The target is the acyl carrier protein from Faecousia.

Target sequence: MTLERLIRVAQTALEGSEADLGHVTAQTRLQEDLGLNSITMLMLMIGIEDEFSICFPTERLPELHTVGDVVAVIEELLHAPA

Starting minibinder sequence: SNEKAKEILKIFSKFLRKRFERTKSRETLKEAFDYVQEILKNNKELTPEEIEEIMEKLEELFEELMEMIEELEN

In silico complex, binder last:
């Protein structure tokens, strides 16, 4: 569910990029498999924040290596008080 | 390159405005500003002149948003 929503958000947020979003799993690597860089990661984060109504802590961004890492932080923030 | 610089400025400006709108927090906005500055300083695709221009515009936006937070507190 969160992964499926994240993939849809990524398709919109990264529409202008070369990222291949057709075969994404929790183990898909953000940089190595999807080719994301700091700017495209920021584009993705903006879309995630809008979709899930959360504020993604910028200090957590370097911790994100896989799609599963992103999902885990989203779910953590959705279950935490604002 | 000029088009890439404009796009980066647009993306970074959007990020700062969204953080302001969502939180109204000086600390959160400063963290966002520092983050985008670091990305920009490490960018290899833009000229130093393009980087400096973007930095100046982001600084102006940051100061504007910080002032708006101050106004909300009064």
């Amino acid at each position: 569910m969160t992964l499926e929503r994240l993939i849809r958000v990524a398709q919109t947020a990264l529409e202008g990029s070369e990222a291949d979003l057709g075969h994404v799993t929790a183990q898909t690597r953000l940089q190595e498999d999807l080719g994301l860089n700091s700017i495209t990661m920021l584009m993705l984060m903006i879309g995630i924040e809008d979709e899930f109504s959360i504020c993604f802590p910028t200090e957590r961004l370097p911790e994100l290596h896989t799609v599963g890492d992103v999902v885990a932080v989203i779910e953590e923030l959705l279950h935490a008080p604002a | 390159s000029n088009e890439k610089a404009k796009e980066i400025l647009k993306i970074f400006s959007k990020f700062l405005r969204k953080r302001f709108e969502r939180t109204k927090s000086r600390e959160t906005l400063k963290e966002a500003f520092d983050y985008v500055q670091e990305i920009l300083k490490n960018n290899k695709e833009l000229t130093p002149e393009e980087i400096e221009e973007i930095m100046e515009k982001l600084e102006e936006l940051f100061e504007e948003l910080m002032e708006m937070i101050e106004e909300l507190e009064n």

Every structure and outcome here is a computed prediction, and none is a measurement.

## Variant 1

Does p.Phe15Met, in the binder's first helix, hurt or help binding?

Prediction: It hurts. Phenylalanine lies against target Leu42, Ile46 and Thr58, while methionine trades Ile46 for Met45. A broad, rigid ring probably fills this patch better than a flexible chain. The starting design remains the current lead.

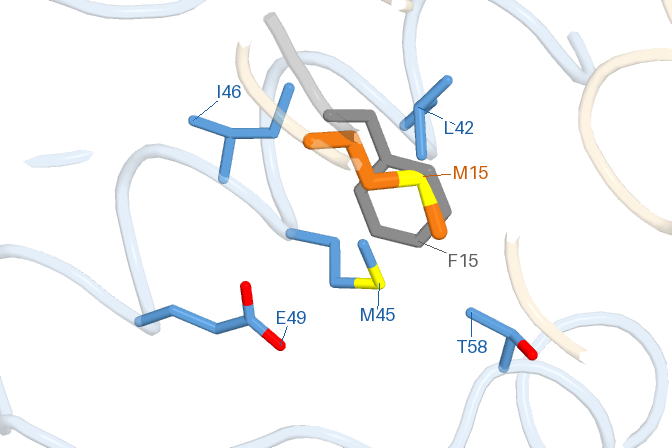
Binder p.Phe15Met near target Leu42, Met45, Ile46 and Thr58, with the old side chain gray, the new one orange and target residues blue. The close-ups each come from a single predicted structure, whose polar contacts are dashed; the description keeps to bonds found in a majority of the models.

## Variant 2

Would p.Glu31Asp, in the second helix, tighten or loosen the grip on the target?

Prediction: Neither, likely. Glutamate sits near the negative charge of target Glu59. The shorter aspartate withdraws from it but only grazes target Thr58, adding little packing. The current lead stays.

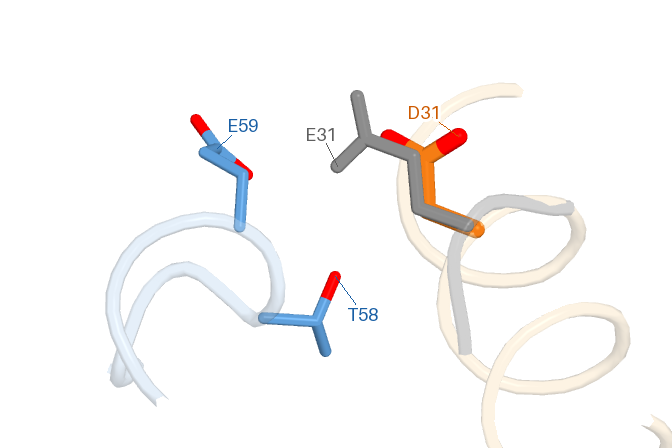
Binder p.Glu31Asp near target Thr58 and Glu59.

## Variant 3

Gain, loss or no change from p.Ile11Val in the first helix?

Prediction: No real change. Valine keeps isoleucine's contact with target Met43 and adds Leu42, though binder Tyr35 loses its own hold on that leucine. A smaller branched residue seems adequate here, but the replacement is not kept.

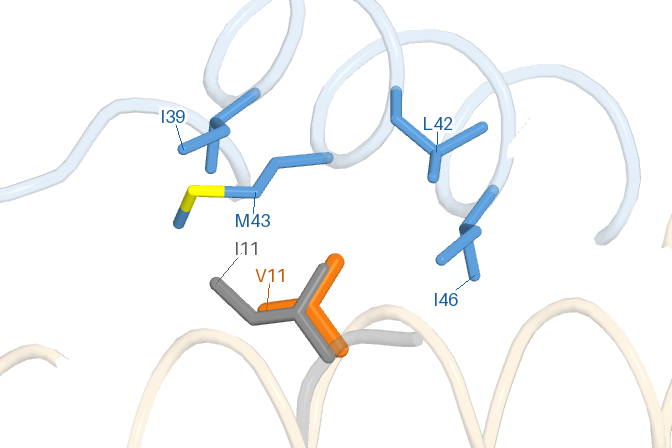
Binder p.Ile11Val near target Leu42 and Met43.

## Variant 4

Does p.Ile11Met make this a better or a worse binder?

Prediction: A worse binder. Methionine leaves target Met43 for Ile46, and new contacts elsewhere do not compensate. Set beside valine, this suggests that position 11 prefers a compact, branched side chain to a long one. The current lead stays.

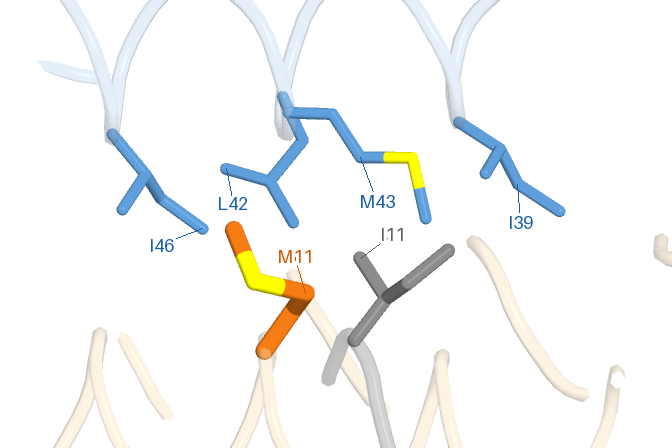
Binder p.Ile11Met near target Met43 and Ile46.

## Variant 5

Is the combination of p.Ile8Ala, p.Lys14Asn and p.Ile39Val a gain, a loss or neutral for binding?

Prediction: A loss. In the first helix, alanine gives up isoleucine's packing against target Ile39, while Asn14 still meets target Ile46. In the second, Val39 still meets target Ser38. Lost hydrophobic contact at position 8 is a plausible cause, though untested alone. None is kept.

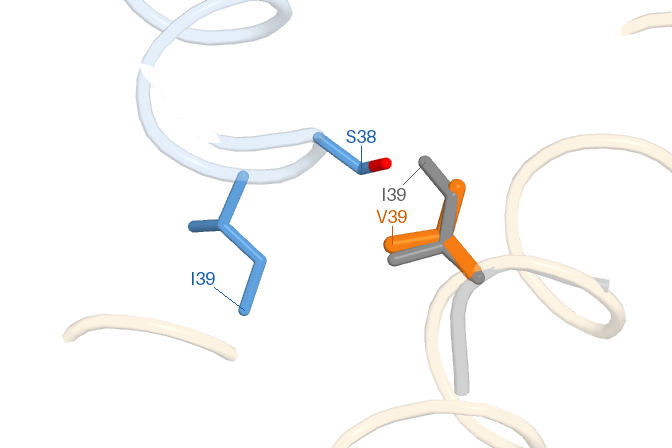
Binder p.Ile39Val near target Ser38 and Ile39.

## Variant 6

Are p.Phe15Met and p.Asn43Pro tolerated together without loss of affinity?

Prediction: No, much affinity is lost. The complex cannot be modelled reliably, so the new contacts are unknown. Binder Asn43, in a loop, only brushes target Ile39. Proline may constrain that loop, compounding the cost already seen for Met15. Both are discarded.

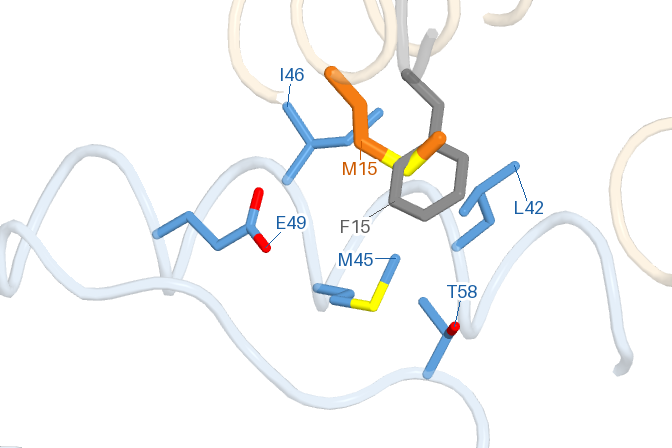
Binder p.Phe15Met near target Leu42, Ile46 and Thr58.

## Variant 7

Do p.Lys14Thr and p.Arg19Lys, both in the first helix, hurt or help binding?

Prediction: They help. Threonine keeps the packing against target Ile46. Lys19, like arginine, forms a salt bridge with target Glu49, rests on Cys55 and hydrogen-bonds to the Phe56 backbone. Binder Ile39 newly reaches target Leu42, but these largely unchanged contacts do not clearly explain the gain. Both replacements enter the current lead.

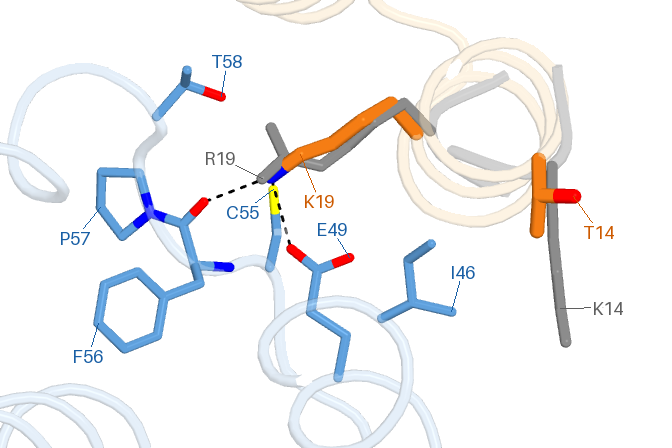
Binder p.Arg19Lys and p.Lys14Thr near target Ile46, Glu49, Cys55 and Phe56.

## Variant 8

Would p.Ile8Leu with p.Phe15Arg tighten or loosen the grip?

Prediction: Loosen it greatly. Leucine still packs against target Ile39. Arginine keeps target Leu42 and gains a salt bridge to Glu49 and a hydrogen bond to Thr58, but loses the ring's contact with Ile46. Polar bonds may be poor payment for putting a charge in a hydrophobic patch, although the pair is not separated. Neither is kept.

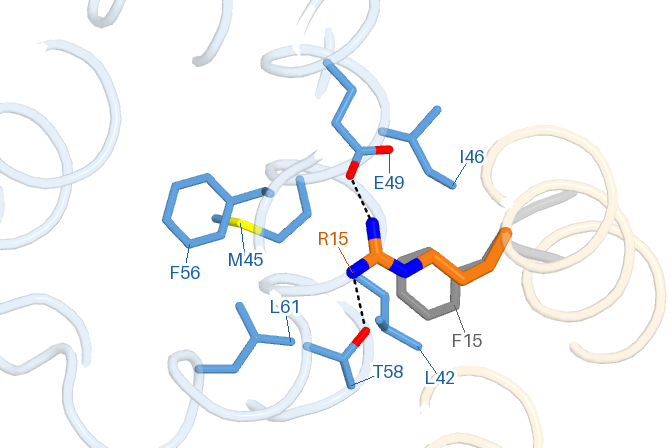
Binder p.Phe15Arg near target Leu42, Ile46, Glu49 and Thr58.

## Variant 9

Gain, loss or no change from p.Phe15Leu, p.Arg22Leu and p.Tyr35Asn?

Prediction: A large loss. Leu15 trades target Ile46 for Met45, and Leu22 shifts from target Ile54 to Glu49 while keeping Cys55. In the second helix, Asn35 retains target Thr58 but loses Leu42 and Leu61. Removing two aromatic rings probably hollows out the interface, though no single replacement can be blamed. The current lead stays.

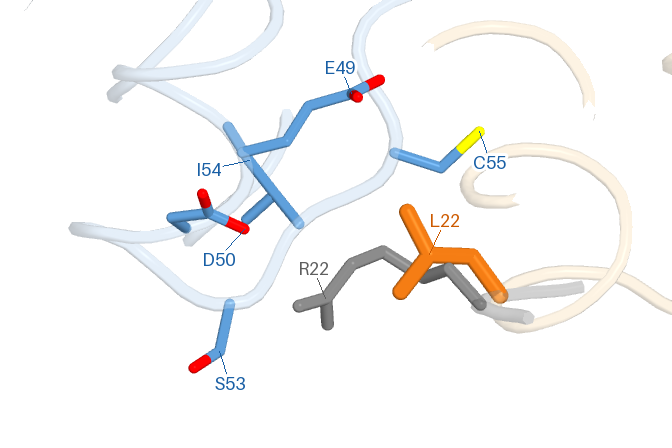
Binder p.Arg22Leu near target Glu49, Ile54 and Cys55.

## Variant 10

Does p.Tyr35Ile alone make a better or a worse binder?

Prediction: A worse binder. Tyrosine spans target Leu42, Thr58 and Leu61, whereas isoleucine reaches only Thr58. Hydrophobic character is apparently not enough without the ring's length and breadth. Tyrosine stays.

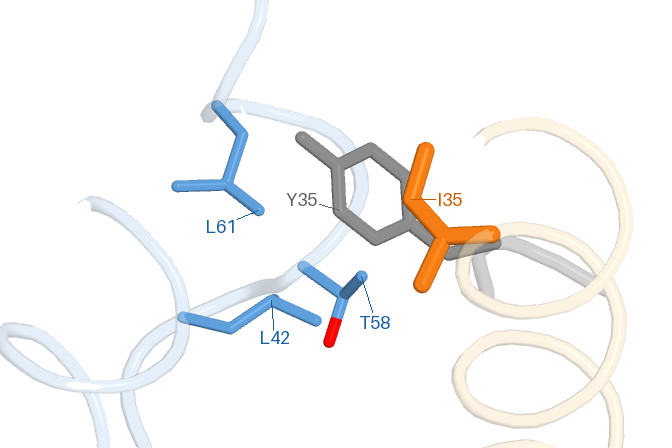
Binder p.Tyr35Ile near target Leu42, Thr58 and Leu61.

## Variant 11

How would you label p.Phe12Leu with p.Arg22Ser and p.Val36Tyr: gain, loss or neutral?

Prediction: A large loss, with no dependable model of the complex. In the current lead, Phe12 covers target Ile39 and Leu42, Arg22 lies along target Ile54 and Cys55, and Val36 scarcely reaches target Leu42. Shrinking the first two could remove support, and a bulky tyrosine could crowd the binder's helices. All are discarded.

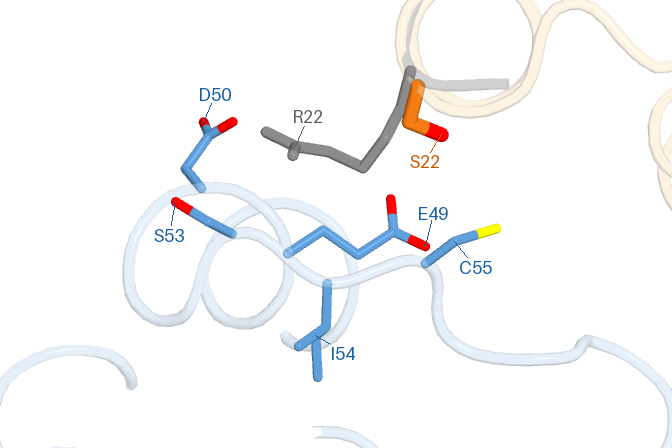
Binder p.Arg22Ser near target Ile54 and Cys55.

## Variant 12

Is p.Glu31Ile tolerated without loss of affinity?

Prediction: Yes, and affinity even improves. Isoleucine removes the negative charge beside target Glu59 and packs against Thr58. Since aspartate also avoided Glu59 without benefit, the gain probably comes from the nonpolar packing or from dropping the charge altogether. Ile31 joins the current lead.

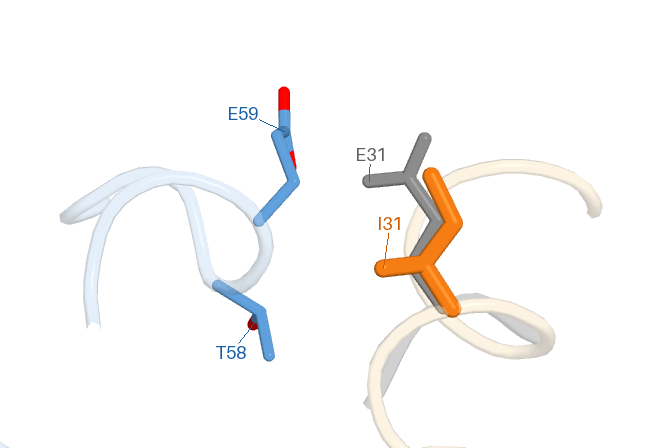
Binder p.Glu31Ile near target Thr58 and Glu59.

## Variant 13

Do p.Ile11Thr, p.Lys18Gly and p.Pro48Lys together hurt or help binding?

Prediction: They help. Thr11 moves from target Met43 to Leu42, and binder Glu7 takes up packing on Met43. Glycine gives up lysine's salt bridge to target Asp50, so that bridge appears dispensable. Position 48, in the third helix, has no lasting target contact before or after. The contacts do not show which replacement matters, and all three enter the current lead.

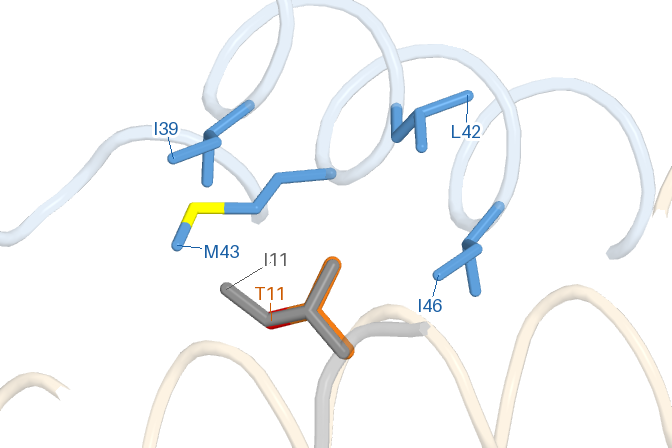
Binder p.Ile11Thr near target Leu42 and Met43.

## Variant 14

Would p.Thr14Ile with p.Tyr35Met tighten or loosen the grip?

Prediction: Loosen it greatly. Ile14 still meets target Ile46. Met35 keeps target Thr58, Leu61 and Pro62 but loses Leu42, and binder Glu7 leaves target Met43. Every substitute for Tyr35 so far has lost Leu42, which hints that the ring matters, though Ile14 may share the blame. Neither is kept.

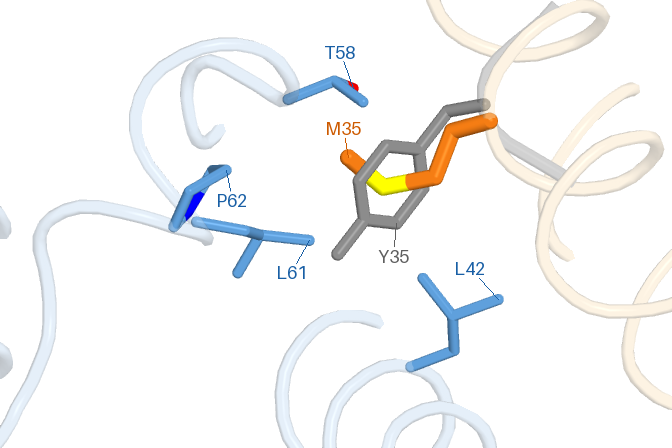
Binder p.Tyr35Met near target Leu42, Thr58, Leu61 and Pro62.

## Variant 15

Gain, loss or no change from p.Lys19Met?

Prediction: A large loss, and no trustworthy binding arrangement emerges. Methionine is similar in length to lysine, but can neither pair with target Glu49 nor donate a hydrogen bond to the Phe56 backbone. Arginine and lysine do both, so a positive tip seems to anchor this site. Lysine stays.

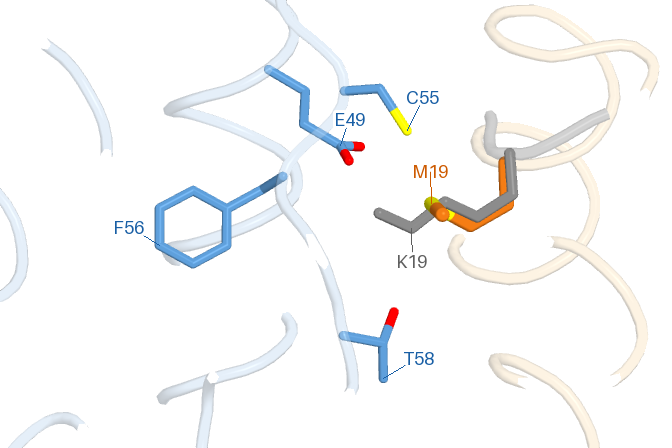
Binder p.Lys19Met near target Glu49, Cys55 and Phe56.

## Variant 16

Do p.Thr11Val, p.Ile31Ala and p.Lys44Pro make a better or a worse binder?

Prediction: A worse binder. Val11 shifts from target Leu42 to Met43, which binder Glu7 no longer contacts. Ala31 merely skims target Thr58, and binder Phe15 loses that residue too. Loop position 44 stays clear of the target. Thinner packing on Thr58 would fit the loss, but is not isolated. The current lead stays.

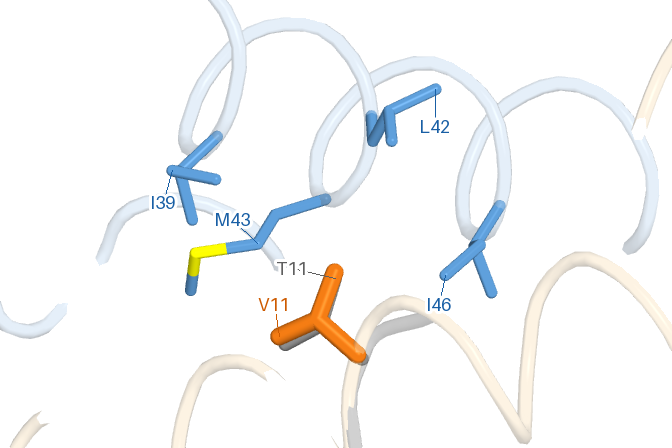
Binder p.Thr11Val near target Leu42 and Met43.

## Variant 17

Is p.Ala32Leu, in the second helix, a gain, a loss or neutral?

Prediction: A large loss. Leucine packs against target Thr58, which alanine hardly reaches. However, binder Phe15 loses Thr58, binder Glu7 loses target Met43, and binder Arg22 loses a hydrogen bond to the target's Ile54 backbone. The extra bulk probably wedges the partners out of alignment. Alanine stays.

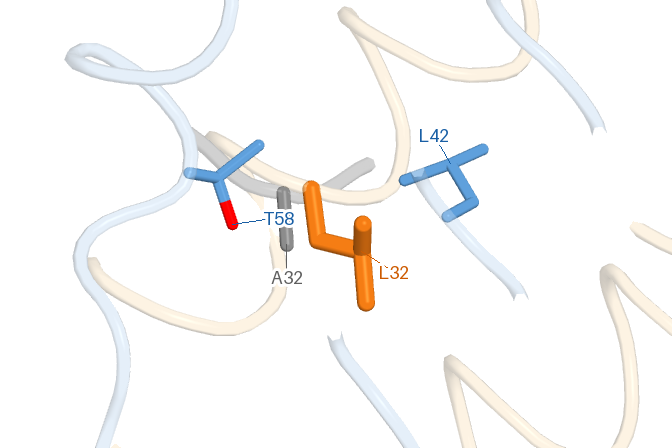
Binder p.Ala32Leu near target Leu42 and Thr58.

## Variant 18

Are p.Thr11Ile, p.Thr28Glu and p.Asn43Gln tolerated without loss of affinity?

Prediction: No, affinity is lost. Ile11 returns from target Leu42 to Met43, and binder Glu7 loses that contact. In the second helix, Thr28 only brushes target Cys55, whereas glutamate brings a negative charge near target Glu59. Gln43, like asparagine, just grazes target Ile39. Repulsion is a plausible but unisolated cause. None is kept.

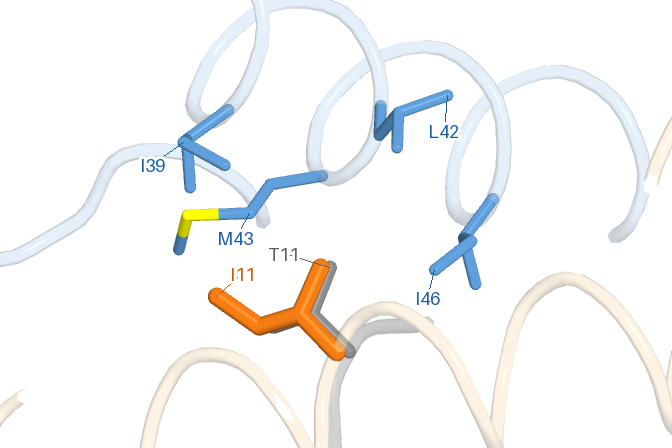
Binder p.Thr11Ile near target Leu42 and Met43.

## The resulting design

The best design overall is variant 13, carrying p.Ile11Thr, p.Lys14Thr, p.Lys18Gly, p.Arg19Lys, p.Glu31Ile and p.Pro48Lys. It is predicted to bind far better than the starting design, with a confidently modelled interface.

Final sequence: SNEKAKEILKTFSTFLRGKFERTKSRETLKIAFDYVQEILKNNKELTKEEIEEIMEKLEELFEELMEMIEELEN

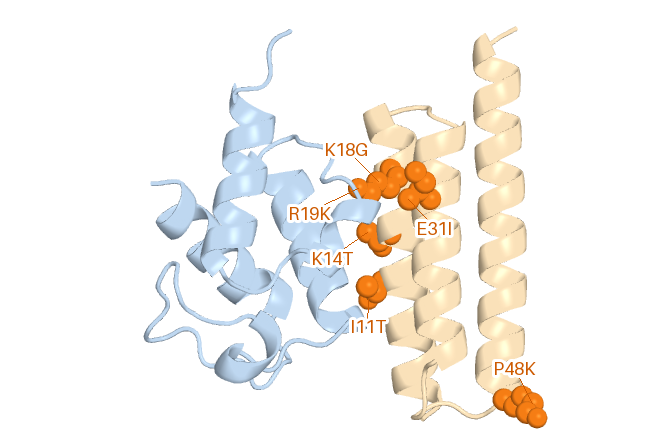
The final complex, with the target pale blue, the binder pale orange and side chains that differ from the start as orange spheres.

## What this target wants

The predictions favor aromatic rings over the target's hydrophobic patch, with binder Phe15 on Leu42, Ile46 and Thr58, and binder Tyr35 on Leu42, Thr58, Leu61 and Pro62. Binder Ile8, Phe12 and Ile39 extend the packing toward target Ser38 and Ile39, though none was tested alone. Compact threonines fit at binder positions 11 and 14, and isoleucine at 31 supplies nonpolar contact with target Thr58.

At the acidic edge, the predictions favor lysine or arginine at binder position 19, engaging target Glu49 and the Phe56 backbone. Binder Arg22 adds salt bridges to target Glu49 and Asp50 in the final model, while the bridge from binder position 18 seems optional.

They argue against replacing the ring at binder position 15 or 35, removing the charge at 19, placing methionine at 11, adding bulk at 32 and, more tentatively, bringing acidic side chains near target Glu59.